# Tuning a nanobody against an SCF ubiquitin ligase subunit

The starting design was a nanobody modelled against a subunit of the SCF E3 ubiquitin ligase complex from Hymenoscyphus.

Target sequence: MSSSATTILTLVSEDRVNVLVDKDAISGRSSLISDLLADLDEAAAEYPIPISKVKGDILKKVVEWCEHHKDDASEPQNLAGKKVSTWDQEFFNNEDDVTFDIILAANFLEIKGLLHLGVKLVANQIRGLNAQQIREKFGLEDDLTPEEKDRIRRENAWADDL

Starting nanobody: QVQLQESGGGLVQAGGSLRLSCAASGNSISRLVMGWYRQAPGKEREFVAAITSDGGTAYADSVKGRFTISRDNAKNTVYLQMNSLKPEDTAVYYCASTTQLYWGQGTQVTVSS

Every structure and outcome described here was computed, and none was measured. Residues are numbered sequentially along each chain, not by an antibody scheme.

The nanobody sat across the target's strands and a neighbouring helix. In CDR1, R31 formed a salt bridge with target D72 and lay against target H68, hydrogen bonding to its backbone, while V33 met target D22 and E67. In CDR2, T52 and A58 rested on target I8, and D54 paired with target K70. Framework F47 and CDR3 T98 covered target L20, and T99 leaned on target V63.

## The loops around the target's strands and helix

Round 1 tried D54N+T98Y, which ranked far worse than the start. The variant could not be placed reliably on the target, leaving its contacts unknown. Asparagine removed the charge that had paired with target K70, and tyrosine may have crowded target L20. Either could have been responsible.

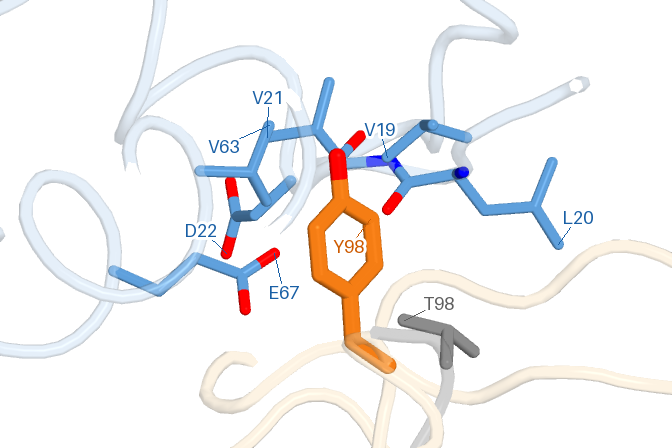
T98Y near target L20, D22 and V63, overlaid on the earlier pose, with the old side chain gray, the new one orange and target residues blue. Dashes in these pictures mark polar contacts in a single prediction; the text counts only contacts that most of the models share.

In round 2, L32Y sent computed binding sharply down. L32 had made no consistent target contact, yet the variant's position became uncertain. The larger ring may have disturbed CDR1 between the contacting residues R31 and V33.

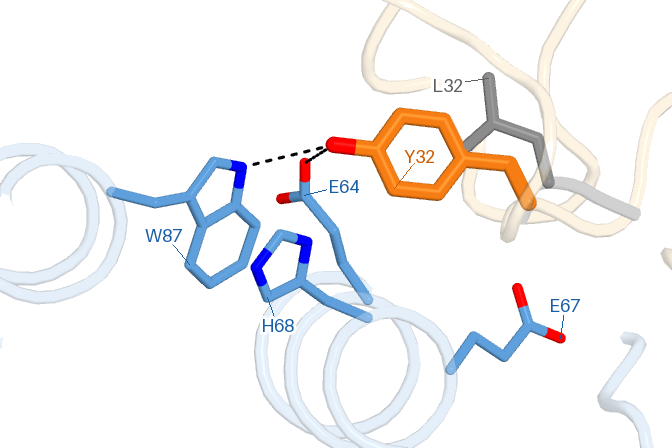
L32Y with target E64, E67, H68 and W87.

Q100G, in round 3, left the ranking about level. A faint contact with target K60 disappeared, as did the contact of binder A58 with target I8. Meanwhile, binder L101 settled against target K60 and binder Y102 gained a hydrogen bond to target E64. These changes may have cancelled out, and the starting design was retained.

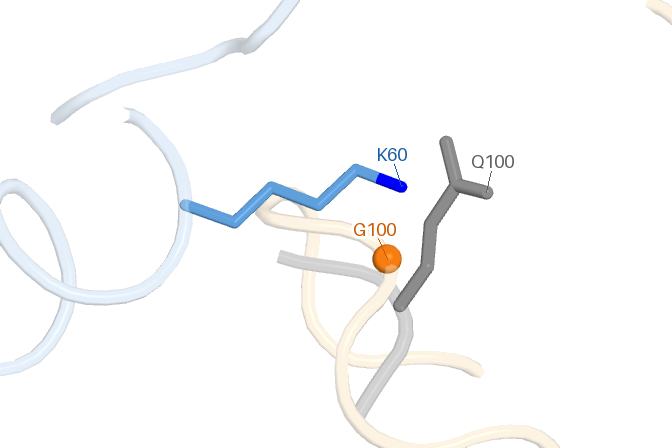
Q100G beside target K60.

Round 4 combined A50V+S53N and was predicted to bind far more weakly. A50 had only grazed target I8, and S53 target D22 and K70. No dependable arrangement emerged for the variant, perhaps because one or both sites lacked room for a larger side chain.

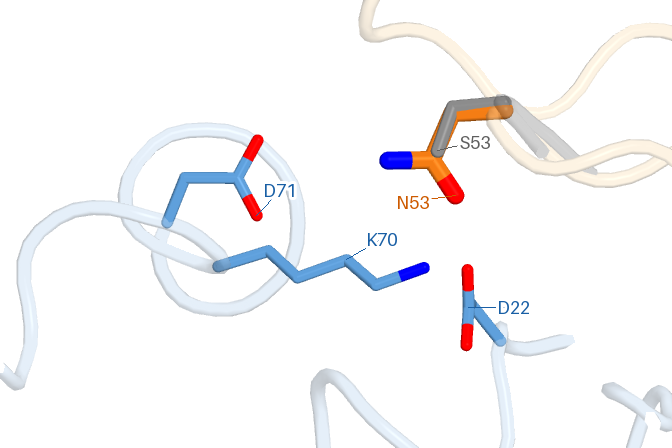
S53N overlaid on the earlier pose, near target D22, K70 and D71.

With T52I+T99E+L101Y, round 5 ranked far worse, and the binding geometry was unresolved. Isoleucine removed a hydroxyl near target D22, glutamate brought negative charge toward a helix bearing target E64 and E67, and tyrosine added bulk near E64. Their effects could not be separated.

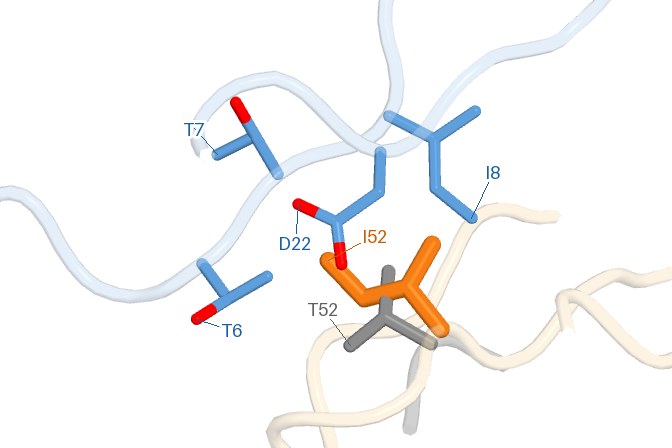
T52I overlaid on the earlier pose, near target T7, I8 and D22.

Round 6 made the single substitution L101T, and computed binding rose greatly. Leucine and threonine both merely brushed target E64, so the contacts did not explain the gain. This variant became the best design so far.

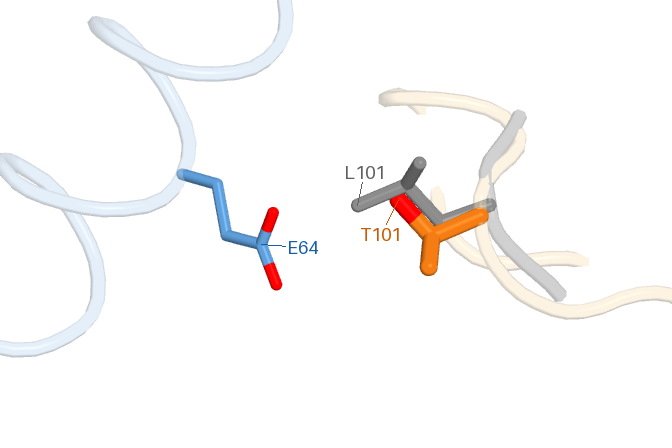
L101T beside target E64.

## The charged surface and target I8

In round 7, D54R was predicted to destabilize the complex severely relative to the L101T design, and left no trustworthy placement. D54 had sat near the acidic target residues D22 and D24, so a positive charge might have seemed suitable. However, it had also formed the salt bridge with target K70, which arginine would repel. Together with round 1, this suggested that the bridge outweighed the nearby like charges.

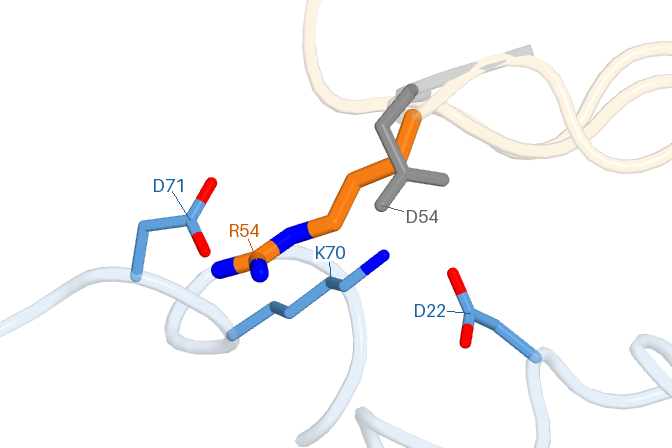
D54R overlaid on the earlier pose, near target D22, K70 and D71.

Round 8 introduced G56N+T99D and ranked far worse. G56 had skimmed target T7 and I8, while T99 by then rested on target V63 and E64. The new contacts were uncertain, but aspartate may have been repelled by E64, or asparagine may have strained the CDR2 turn.

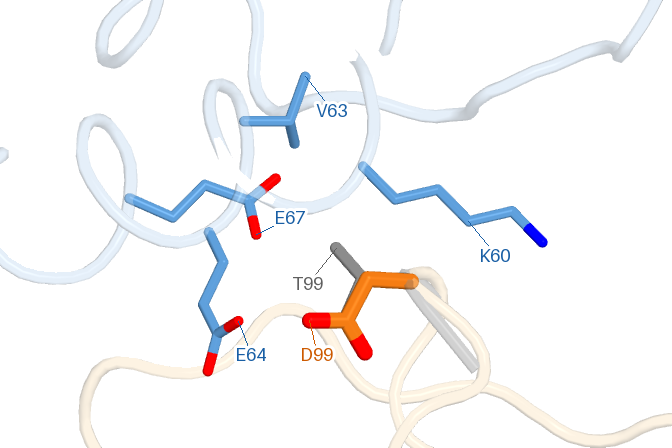
T99D overlaid on the earlier pose, near target K60, V63, E64 and E67.

V33S+A58K, in round 9, was predicted to bind more tightly. Valine had simply lain against target E67, whereas serine hydrogen bonded to it through both backbone and side chain. K58 kept alanine's contact with target I8. A hydroxyl suits a carboxylate better than a hydrocarbon does, which offered a plausible explanation, though neither substitution was tested alone. Both joined L101T in the best design so far.

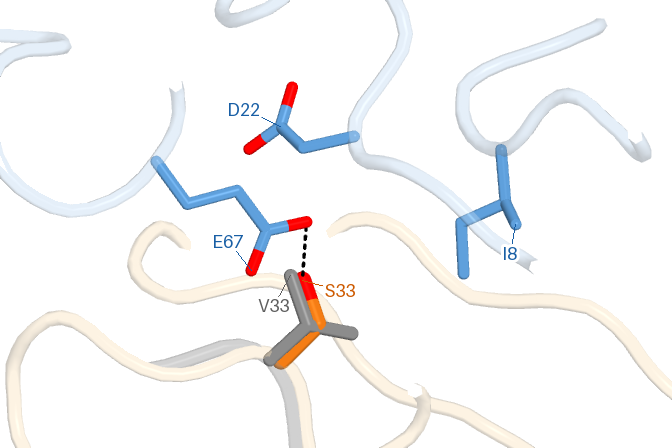
V33S with target I8, D22 and E67.

For round 10, R31S+K58I+T99Q lowered computed binding steeply, with no clear docking position. Serine was uncharged and probably too short to replace R31 against target H68 and D72. The branched isoleucine near target I8 and the longer glutamine near target K60 and V63 could also have contributed.

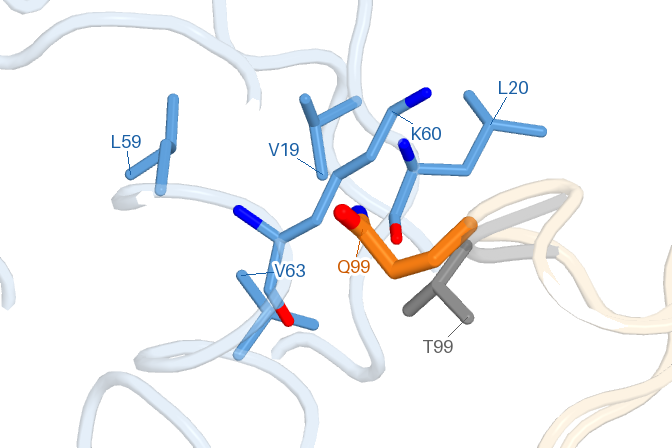
T99Q overlaid on the earlier pose, near target L20, K60 and V63.

## CDR3 and the helix around target E64

Round 11 brought T99N+Q100G+T101I, which was predicted to stabilize the complex. N99 sat against target V63, where threonine's contact had become marginal, and G100 kept a light touch on target K60. I101 reached target K60 and E64, whose side-chain carbons can support a hydrophobic neighbour, whereas T101 had by then lacked a lasting contact.

Elsewhere, binder T98 gained hydrogen bonds to the backbone of target L20, including the backbone-to-backbone kind that joins strands, and binder Y102 bonded to target E64. CDR3 seemed to have reseated as a whole, so no single substitution earned the credit. All three were carried forward.

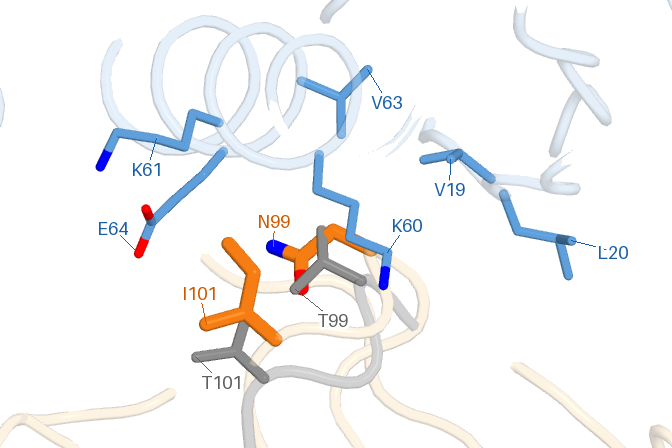
T99N and T101I with target L20, K60, V63 and E64.

In round 12, Y102G ranked far worse than the best design so far. The hydrogen bond to target E64 vanished, and glycine made no regular contact in its place. Because that bond had appeared in round 3 without a net gain, the loss may also have reflected a loop loosened by removing the ring.

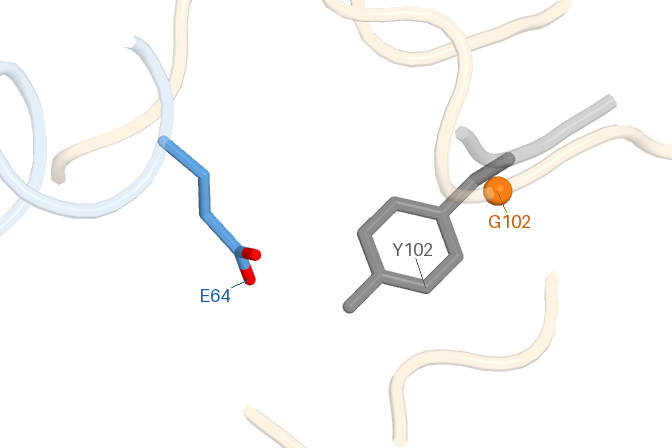
Y102G beside target E64.

## The CDR2 turn near target T7

Round 13 paired G56F+N99T, and predicted binding was much weaker. Phenylalanine pressed on target T7, where glycine had made only glancing contact with T7 and I8. Threonine preserved the contact with target V63. These contacts did not account for the drop, and neither substitution could be singled out.

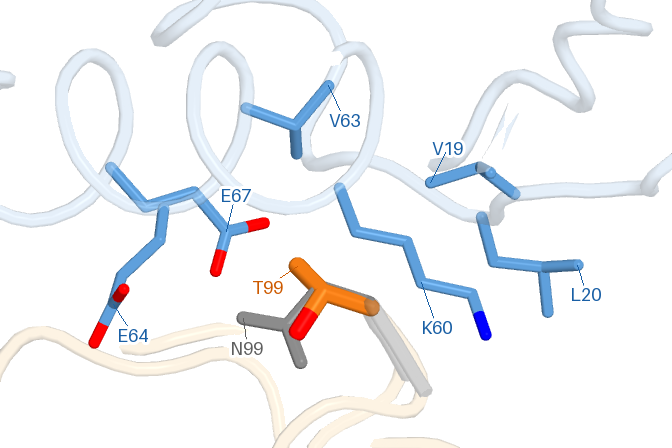
N99T with target L20, K60, V63 and E64.

G56P, in round 14, left computed binding essentially unchanged and was not kept. Proline also rested on target T7, and binder D54 was no longer close to the like charge of target D24. Glycine therefore appeared dispensable here, but closer contact with T7 brought no evident benefit.

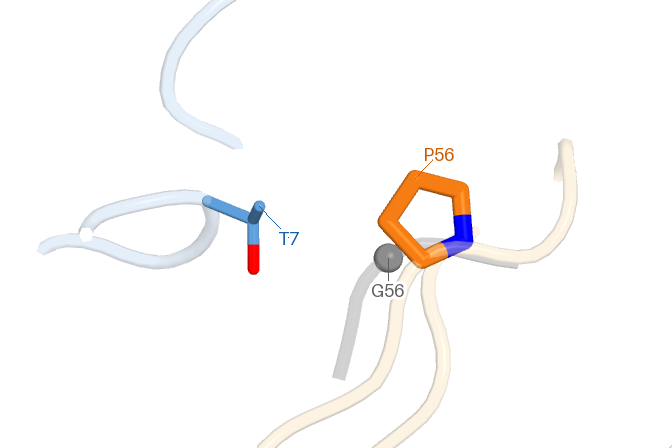
G56P beside target T7.

## Across the interface, from target L20 to H68 and I8

Round 15 tested T98W+I101A, which was predicted to destabilize the complex greatly and yielded no reliable fit. Tryptophan may have been too large to let the loop hydrogen bond to the backbone of target L20. Alanine also removed most of the side chain that had met target K60 and E64.

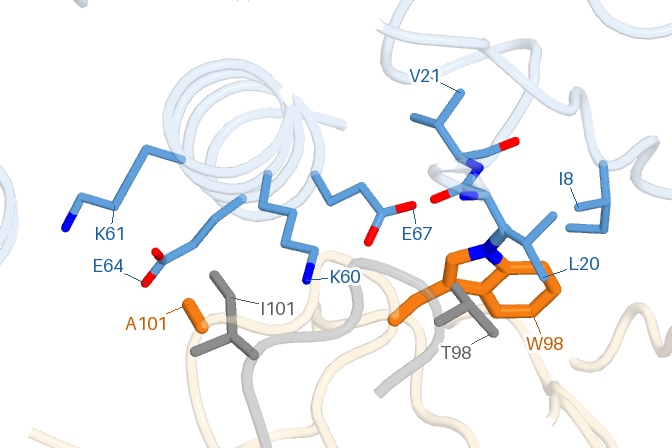
T98W and I101A with target I8, L20, K60 and E64.

Computed binding fell a long way with R31Y+S33G+I101T in round 16.

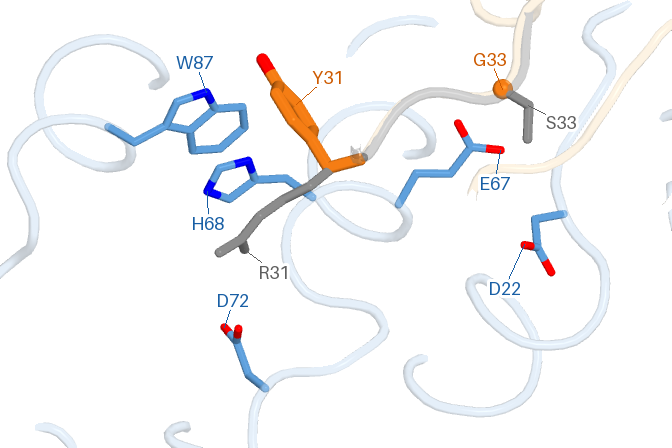
R31Y and S33G overlaid on the earlier pose, near target E67, H68 and D72.

In round 17, T52H ranked far worse. Threonine had nestled against target I8 and D22, while the histidine variant found no well-defined position. Its ring may have fitted poorly there, consistent with round 5, which had also enlarged this residue.

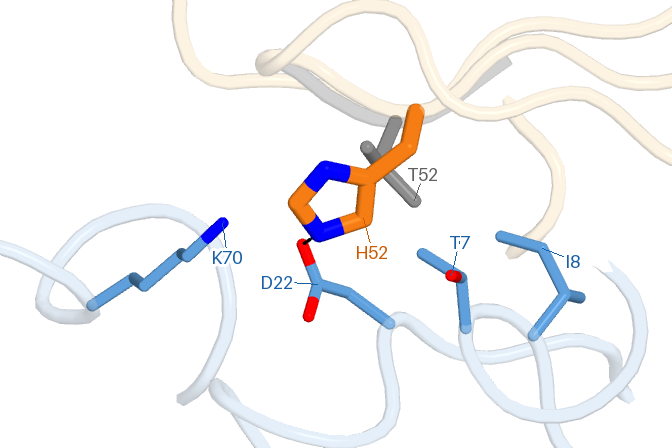
T52H with target T7, I8, D22 and K70.

## The interface as a whole

The overall best was the round 11 design, V33S+A58K+T99N+Q100G+L101I relative to the start. It ranked far better than the starting nanobody, and its interface was predicted with confidence.

Final nanobody: QVQLQESGGGLVQAGGSLRLSCAASGNSISRLSMGWYRQAPGKEREFVAAITSDGGTKYADSVKGRFTISRDNAKNTVYLQMNSLKPEDTAVYYCASTNGIYWGQGTQVTVSS

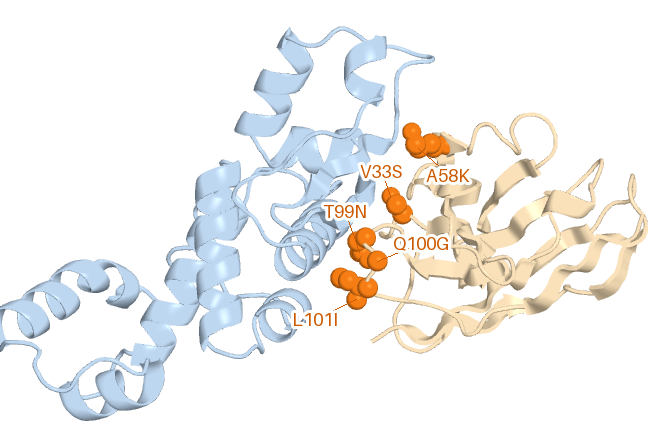
The final complex, with the target pale blue, the binder pale orange and side chains that differ from the start as orange spheres.

Along the target's helix and adjoining loop, the predictions favored complementary polar groups: binder R31 for target H68 and D72, the small hydroxyl of S33 for target E67, acidic D54 for target K70, and Y102 for target E64. Compact N99 against target V63 and hydrophobic I101 against target K60 and E64 completed that face. Removing the R31 charge, the S33 hydroxyl and some of the I101 bulk together, as in round 16, left no credible placement.

On the strands, the predictions favored threonine at binder positions 52 and 98, beside target I8 and L20 respectively. Binder K58 also met I8, and aromatic F47, which was never varied, covered L20.

The clearest things to avoid, each tested alone, were tyrosine at binder position 32, histidine at 52, arginine at 54 and glycine at 102. Large rings at 56 or 98 and acidic residues at 99 were disfavored too, though only in combination with other substitutions.